# Binding a Helical Patch on a Polyprenyl Diphosphate Synthase

The surface covered by the binder lay across two helices of a polyprenyl diphosphate synthase from Bacillota. It mixed nonpolar side chains, including isoleucine, leucine and proline, with polar and charged ones such as serine, arginine and lysine.

Target sequence: MMETMESREKIEEILDHGPRHVGIILDGNGRWAQQRGLVRTEGHKAGAGKVIEACRWADELGIEVLSLYAFSTENWKRSKEEVAALMSLLIEVVRIHFKELMDEGAKITVMGDITRLPLPTRKAVEYAIEKSKNNQGLVINIGLNYGGRDEIIRAFRRAGQAGISPHDLTAEDLDAFLDTRDFPPLDLIIRTGGEIRLSNFMIWQAAYAEFAFLDCYWPDFSKEDLVQACFSFSQRNRRFGGLTS

Starting minibinder, 75 residues: MEELRENLRIFLRVFPELKDEEKIEEIIEEFIKGTSEEELREFLEKFLSEENREFALDMLKVTYPDEFKEQEKNN

Predicted structure:
Amino acid sequence: MMETMESREKIEEILDHGPRHVGIILDGNGRWAQQRGLVRTEGHKAGAGKVIEACRWADELGIEVLSLYAFSTENWKRSKEEVAALMSLLIEVVRIHFKELMDEGAKITVMGDITRLPLPTRKAVEYAIEKSKNNQGLVINIGLNYGGRDEIIRAFRRAGQAGISPHDLTAEDLDAFLDTRDFPPLDLIIRTGGEIRLSNFMIWQAAYAEFAFLDCYWPDFSKEDLVQACFSFSQRNRRFGGLTS
Amino acid sequence: MEELRENLRIFLRVFPELKDEEKIEEIIEEFIKGTSEEELREFLEKFLSEENREFALDMLKVTYPDEFKEQEKNN
Repeated sequence: MMETMESREKIEEILDHGPRHVGIILDGNGRWAQQRGLVRTEGHKAGAGKVIEACRWADELGIEVLSLYAFSTENWKRSKEEVAALMSLLIEVVRIHFKELMDEGAKITVMGDITRLPLPTRKAVEYAIEKSKNNQGLVINIGLNYGGRDEIIRAFRRAGQAGISPHDLTAEDLDAFLDTRDFPPLDLIIRTGGEIRLSNFMIWQAAYAEFAFLDCYWPDFSKEDLVQACFSFSQRNRRFGGLTS
Repeated sequence: MEELRENLRIFLRVFPELKDEEKIEEIIEEFIKGTSEEELREFLEKFLSEENREFALDMLKVTYPDEFKEQEKNN
């Protein structure tokens, strides 16, 4: 990527005032493939490669956590062949492609219920989590069999198991039992693919997040797209009563 | 058994050398019959590069540790 003076200035602004936690809804792989006369598996493969690039860009921009909507609770409704292909690609991404990122200090985490994944896929994810658990770099947080409504219910159950009465439950209590409890607050959600909605992605955490809804399909997502979304976030200034007038 | 075979297919499709479904099925049958780790490593030489062969063995050991221990139990 060619670095201009203007591009460098945007990156410096993002490093100072940019989002700490970015979520991405990676939509459009199938449509990207269809548009090119390719089978859907080529779209998913291209999308997987883009994930690796996006992780490197996020790290360069000082993002601390990148949360990715890799496989939703609704995606089980796809054909068995497509689900199997996605599970294979997940193994490839996590064990082969993330290896360099983990060696460079990236930390792999998961949100969602992975106990229902095919066993080799589950083991690949567990291995990456274990191998990177002490890493201090970019957190790559993978939504797997993830749904925001399900996450809220699971958090509510965990709060009850910890002895918190429904009458006493606060938003801060529930925050402490979410899958994302150890991360900074979600700052920005980016969605590719032209749709303007959350699709059950991190709905509790999104209460104060900003949104960037992009028309491009995920395999066409560029570094400039990420820089622009993060820069726009930086420019809006999150002020909490700091204005005098 | 059907779940095991399906899971092995999901895993083995990771490897670009194994685009031929028949190759995947040969490897599945070799694994299921309970060959030793060393015998499986030698078998995989005709299908996978050294790097991918070692990755495949590592994943199979992590995912199905009991399948590799059966030969020791039979001694």

At the start, helix 1 of the binder presented Asn7, Ile10, Phe11 and Val14 to the region around target Ser88, Ile91 and Pro120. From helix 4, binder Phe55 and Met59 reached target Arg95, while binder Thr63 and the adjoining loop residue Tyr64 met target Leu119.

All structures and binding outcomes here were predicted by computation, and none was measured. Each step was compared with the baseline, meaning the best design up to that point.

## Step 1. Ile10→Tyr

The predicted effect of Ile10→Tyr was much weaker binding. In helix 1, the isoleucine had rested against target Ala84, Met87, Ser88 and Pro118, with a backbone hydrogen bond to Ser88. Tyrosine kept only Ala84, suggesting that its long, rigid ring fitted poorly where a compact branched group had sat. New contacts elsewhere with target Arg95 and Tyr127 did not compensate, and Ile10 stayed.

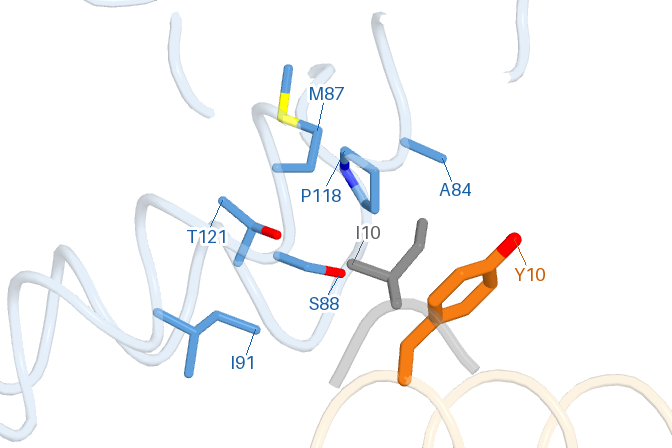
Ile10→Tyr, with the old side chain in gray, the new one in orange, and target residues including Ala84, Met87, Ser88 and Pro118 in blue. Here and below, any dashes link polar atoms that lie close in one sampled model; some don't hold up in repeat predictions, and the text doesn't count them.

## Step 2. Tyr64→Phe

For the Tyr64→Phe variant, modelled binding deteriorated sharply. The tyrosine, just past helix 4, had leaned on target Leu119, which phenylalanine only grazed. The side chains differ by a hydroxyl group, which may have helped position the ring, although it showed no hydrogen bond to the target. The baseline kept Tyr64.

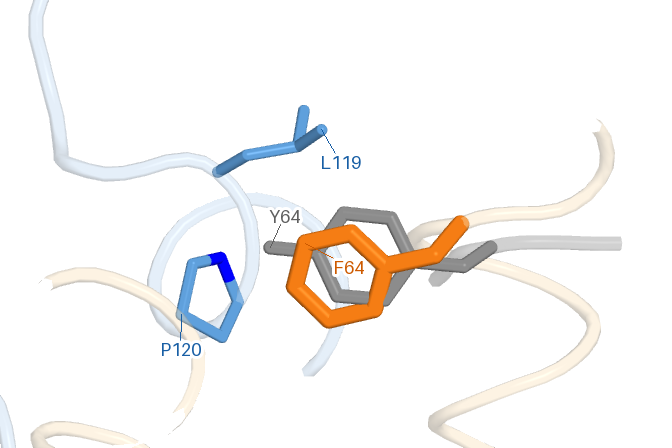
Tyr64→Phe beside target Leu119 and Pro120.

## Step 3. Arg13→Leu

The computed verdict on Arg13→Leu was that it destabilized binding. This helix 1 arginine had merely brushed target Ser88, whereas leucine settled against it. The contacts therefore did not explain the loss, and closer packing alone proved a poor guide. The mutation was dropped.

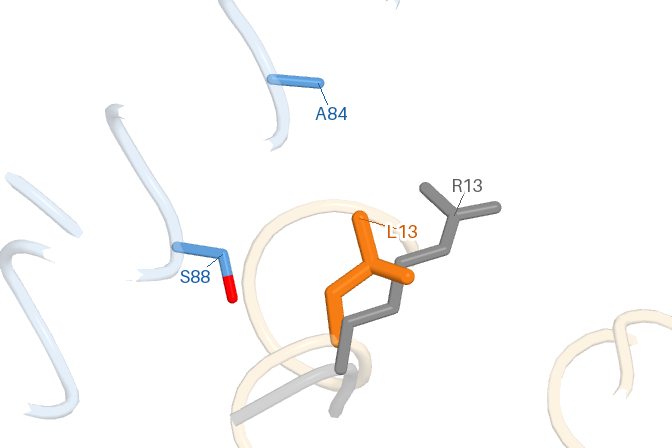
Arg13→Leu with target Ala84 and Ser88.

## Step 4. Ile10→Val, Val14→Pro and Phe55→Met

Together, Ile10→Val, Val14→Pro and Phe55→Met were expected to make binding far weaker. The variant could not be placed reliably on the target, so its contacts were unknown.

In the baseline, binder Val14 had lain against target Ser88, Ile91 and Glu92, and binder Phe55 against target Arg95 and Ile96. Proline lacks the amide hydrogen used in helical hydrogen bonding and may have distorted helix 1. However, valine also shortened the side chain at position 10, and methionine removed a ring from helix 4, so no single mutation could be blamed. None was kept.

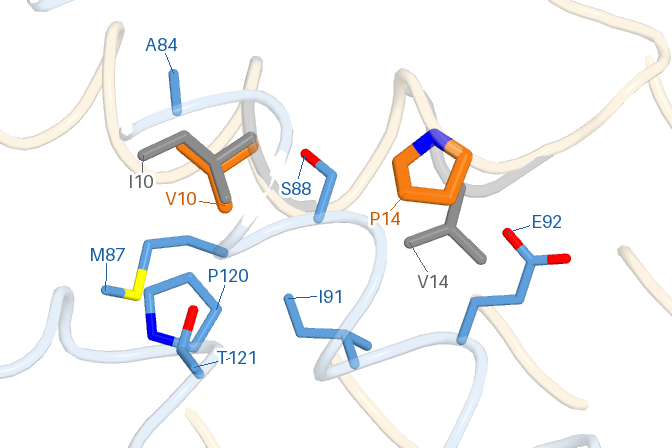
Ile10→Val and Val14→Pro, with the variant laid onto the earlier design's pose, near target Met87, Ser88, Ile91 and Glu92.

## Step 5. Ile10→Thr

With Ile10→Thr, predicted binding fell steeply. Threonine retained only a faint touch on target Ser88. The binder shifted, gaining contacts with target Val94 and Arg95 while its Phe11 and Thr63 left target Pro120. Threonine branches like isoleucine but is smaller and polar, so branching was apparently insufficient without nonpolar bulk. The baseline stood.

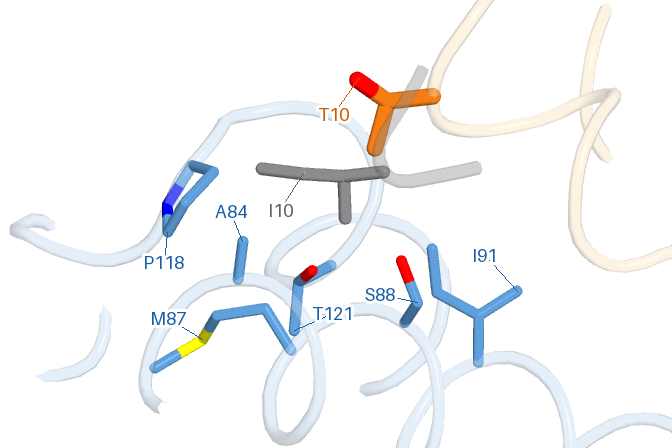
Ile10→Thr among target Ala84, Met87, Ser88 and Pro118.

## Step 6. Arg13→Thr

Arg13→Thr was computed to be strongly destabilizing for binding, and no dependable bound arrangement emerged. The arginine's marginal contact with target Ser88 could hardly account for this. Since leucine had also fared worse, arginine's charge or length may have mattered indirectly, with threonine's low helix propensity perhaps adding to the cost. Arg13 remained.

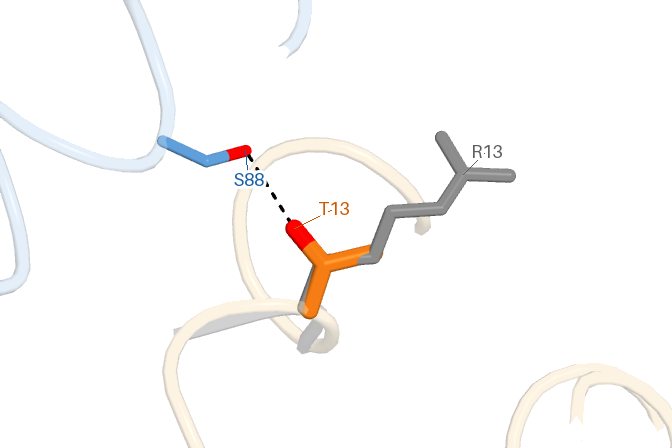
Arg13→Thr next to target Ser88.

## Step 7. Ile10→Met

The expected result of Ile10→Met was weaker binding, though the loss was smaller than with tyrosine or threonine. Methionine held on to target Met87 and Pro118 and reached Pro120, but gave up Ala84 and Ser88. Binder Phe11 also lost its contact with target Pro120. A flexible nonpolar chain seemed to reproduce isoleucine's chemistry without matching its shape, and it was not adopted.

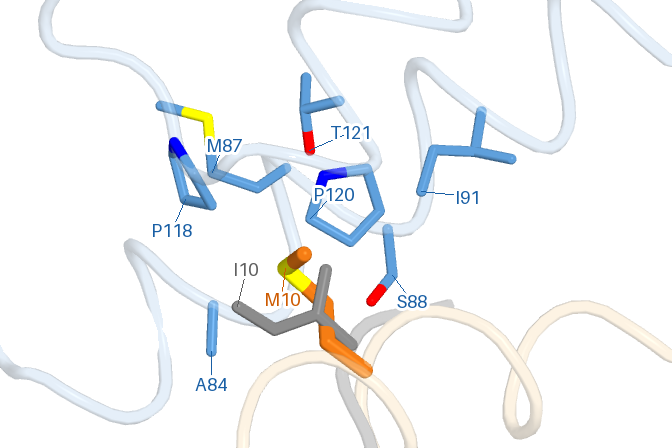
Ile10→Met with target Ala84, Met87, Ser88, Pro118 and Pro120.

## Step 8. Asp58→Glu

For the Asp58→Glu variant, predicted binding improved. On helix 4, aspartate had scarcely reached target Arg95, while glutamate formed a salt bridge with it. The extra methylene group probably carried the same negative charge close enough to pair with the positive guanidinium group. This variant became the baseline.

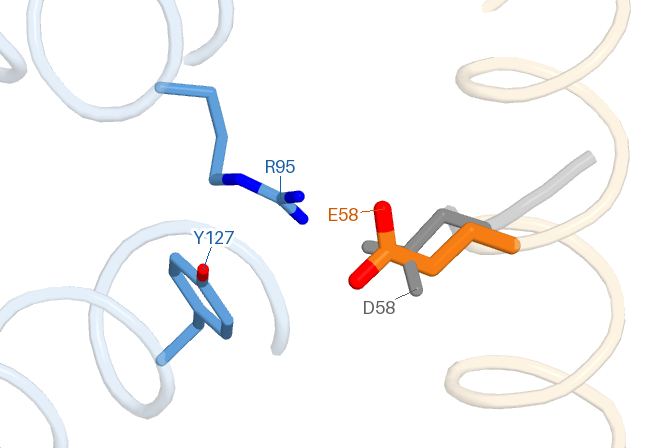
Asp58→Glu with target Arg95 and Tyr127.

## Step 9. Val62→Phe

The modelled verdict on Val62→Phe was that it stabilized binding. Valine, on helix 4, had contacted only target Lys123. Phenylalanine kept that contact and extended to Glu126, Tyr127 and Glu130. Charged side chains have hydrocarbon stems, and together with the tyrosine these plausibly offered a broad surface for an aromatic ring.

The binder also shifted. Its Ile10 exchanged target Ala84, Met87 and the hydrogen bond to Ser88 for contact with Pro120, and its Asn7 gained target Leu119. Phe62 was carried forward alongside Glu58.

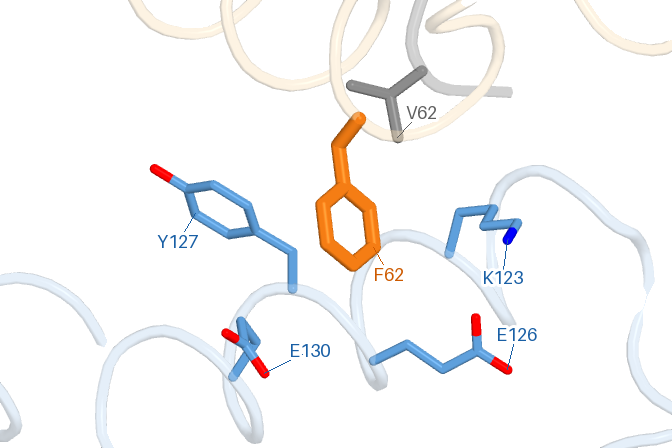
Val62→Phe with target Lys123, Glu126, Tyr127 and Glu130.

## Step 10. Phe15→Tyr, Pro16→Asp and Met59→Ile

The predicted effect of Phe15→Tyr, Pro16→Asp and Met59→Ile was far weaker binding, with the binder's placement left uncertain. In the loop after helix 1, Phe15 had pressed on target Arg95 and Pro16 had skimmed it. On helix 4, Met59 had spanned target Lys123, Ala124 and Tyr127. A more polar, less constrained loop or the shorter reach of isoleucine could each have been responsible. All three mutations were discarded.

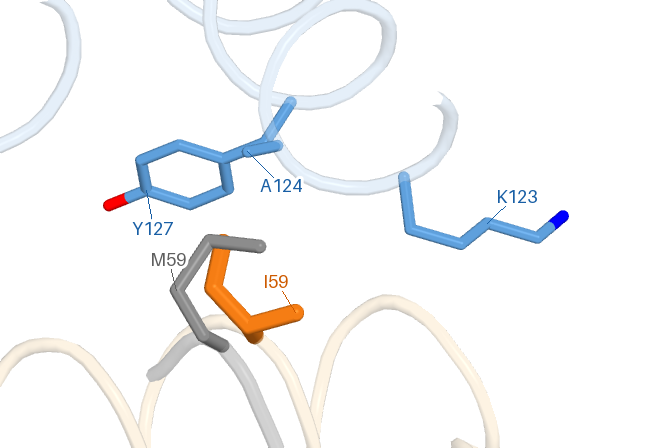
Met59→Ile with target Lys123, Ala124 and Tyr127.

## Step 11. Thr63→Glu

For Thr63→Glu, computed binding deteriorated greatly, and the complex had no trustworthy geometry. Threonine, at the end of helix 4, had sat against target Leu119 and Lys123. Although a nearby lysine might seem to invite a negative charge, glutamate may have been too long, or too costly to strip of water beside the leucine. Thr63 was retained.

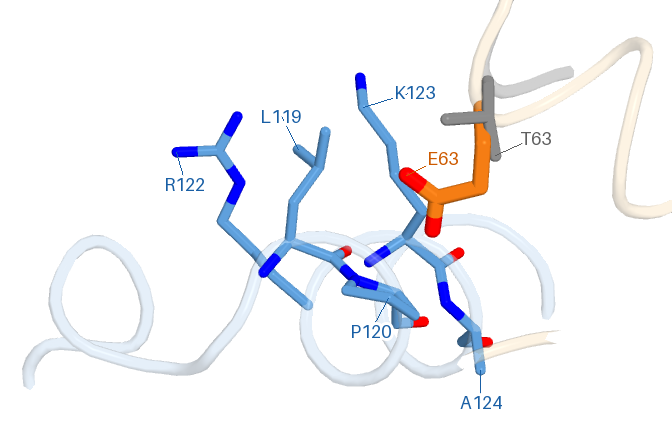
Thr63→Glu, with the variant laid onto the earlier design's pose, near target Leu119, Pro120, Arg122 and Lys123.

## Step 12. Thr35→Val, Glu58→Asp and Glu67→Tyr

The combination of Thr35→Val, Glu58→Asp and Glu67→Tyr was predicted to be stabilizing for binding. In the baseline, binder Glu58 was by now packed against target Tyr127 and hydrogen-bonded to it, no longer paired with Arg95. Aspartate preserved both interactions, suggesting that the extra reach useful in step 8 had become unnecessary.

Binder loop positions 35 and 67 had no lasting target contact before or after, although binder Pro16 moved more firmly against target Arg95. The contacts did not clearly explain the gain, and no mutation could be credited alone. All three entered the baseline.

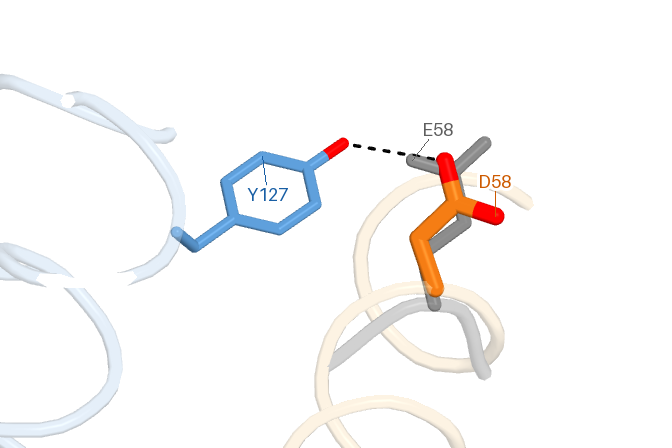
Glu58→Asp beside target Tyr127.

## Step 13. Phe11→Gln, Phe15→Tyr and Phe55→Leu

Phe11→Gln, Phe15→Tyr and Phe55→Leu were expected to leave binding much weaker. Binder position 11 moved from target Ile91 to Pro120, position 15 lost Arg95, and position 55 traded Val94 and Arg95 for Ile96. As the binder shifted, its Ile10 recovered some starting contacts, but its Val14 and Pro16 lost their interactions with target Arg95. Dismantling the cluster around that arginine was a plausible cause, though the mutations' shares were unknown. The baseline was unchanged.

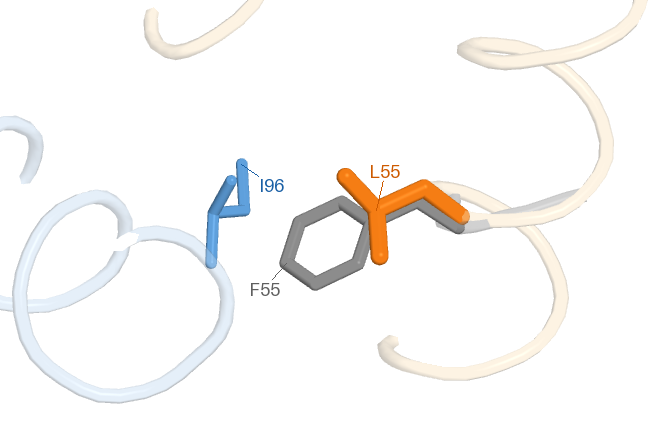
Phe55→Leu near target Ile96, with the old binder laid onto the new pose.

## Step 14. Thr63→Glu

When Thr63→Glu was made on the newer baseline, modelled binding again deteriorated severely. Threonine had here contacted only target Lys123, and the glutamate variant once more lacked a reliable placement. The repeat supported the inference that a long acidic side chain did not suit this position, and threonine stayed.

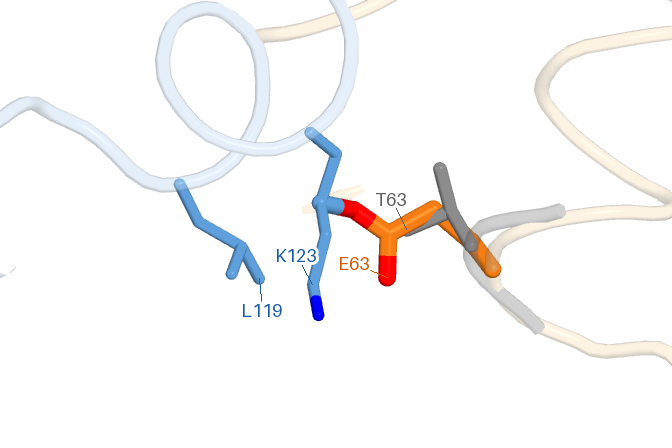
Thr63→Glu with target Leu119 and Lys123.

## Step 15. Asn7→Glu, Leu48→Ile and Phe55→Ile

The computed verdict on Asn7→Glu, Leu48→Ile and Phe55→Ile was a large destabilization of binding. Binder position 7 still met target Leu119 and Pro120, and loop position 48 made no consistent target contact in either form. Binder Ile55 kept target Arg95 but lost Val94, while binder Met59 lost target Lys123. Removing the ring may have loosened helix 4's packing, though the new charge beside nonpolar residues could also have contributed. The variant was set aside.

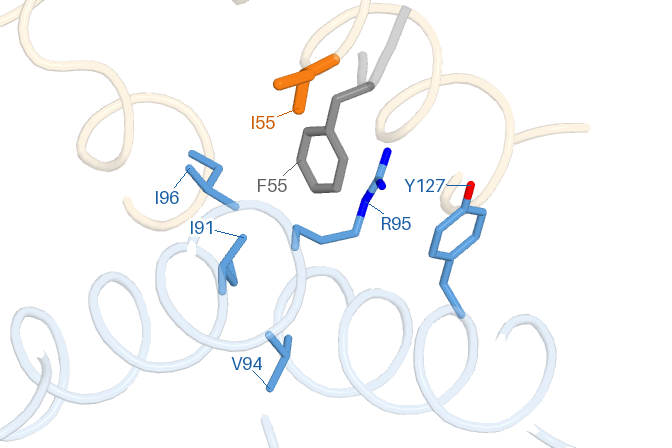
Phe55→Ile among target Ile91, Val94, Arg95, Ile96 and Tyr127.

## The resulting design

The best design came from step 12. It differed from the start by Thr35→Val, Val62→Phe and Glu67→Tyr, since position 58 had returned to aspartate. Its predicted binding was far better than the starting design's, and its interface was modelled with confidence.

Final sequence: MEELRENLRIFLRVFPELKDEEKIEEIIEEFIKGVSEEELREFLEKFLSEENREFALDMLKFTYPDYFKEQEKNN

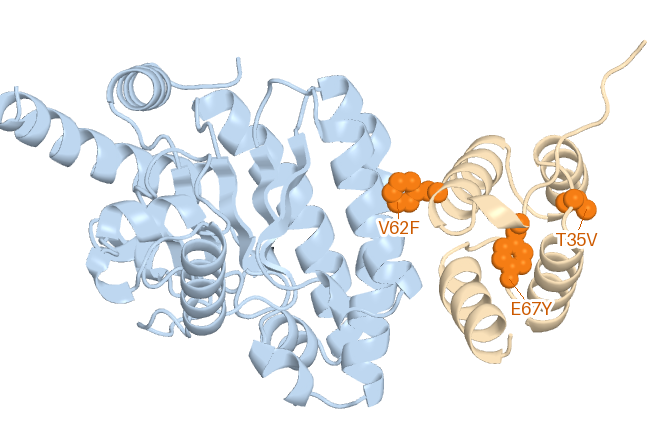
The whole final complex, with the target in pale blue, the binder in pale orange, and side chains that differ from the start as orange spheres.

## What the predictions favored

Along target Lys123, Glu126, Tyr127 and Glu130, the predictions favored a broad aromatic side chain at binder position 62, the only retained change tested alone. Beside it, the best design used flexible Met59 and an acidic residue at 58, whose preferred length seemed to depend on the pose.

Target Arg95 was surrounded by binder Phe15, Pro16 and Phe55, with a hydrogen bond from Asn52 and a backbone hydrogen bond involving Val14. Nonpolar binder Phe11 and Val14 covered target Ile91, and binder Asn7 and Ile10 met target Pro120. The predictions favored keeping these phenylalanines, Val14, Pro16 and Met59, although that evidence came only from combined mutations.

Single mutations argued for keeping the binder's Ile10, Arg13, Thr63 and Tyr64. The predictions disfavored tyrosine, threonine or methionine at 10, leucine or threonine at 13, glutamate at 63, and loss of the hydroxyl at 64.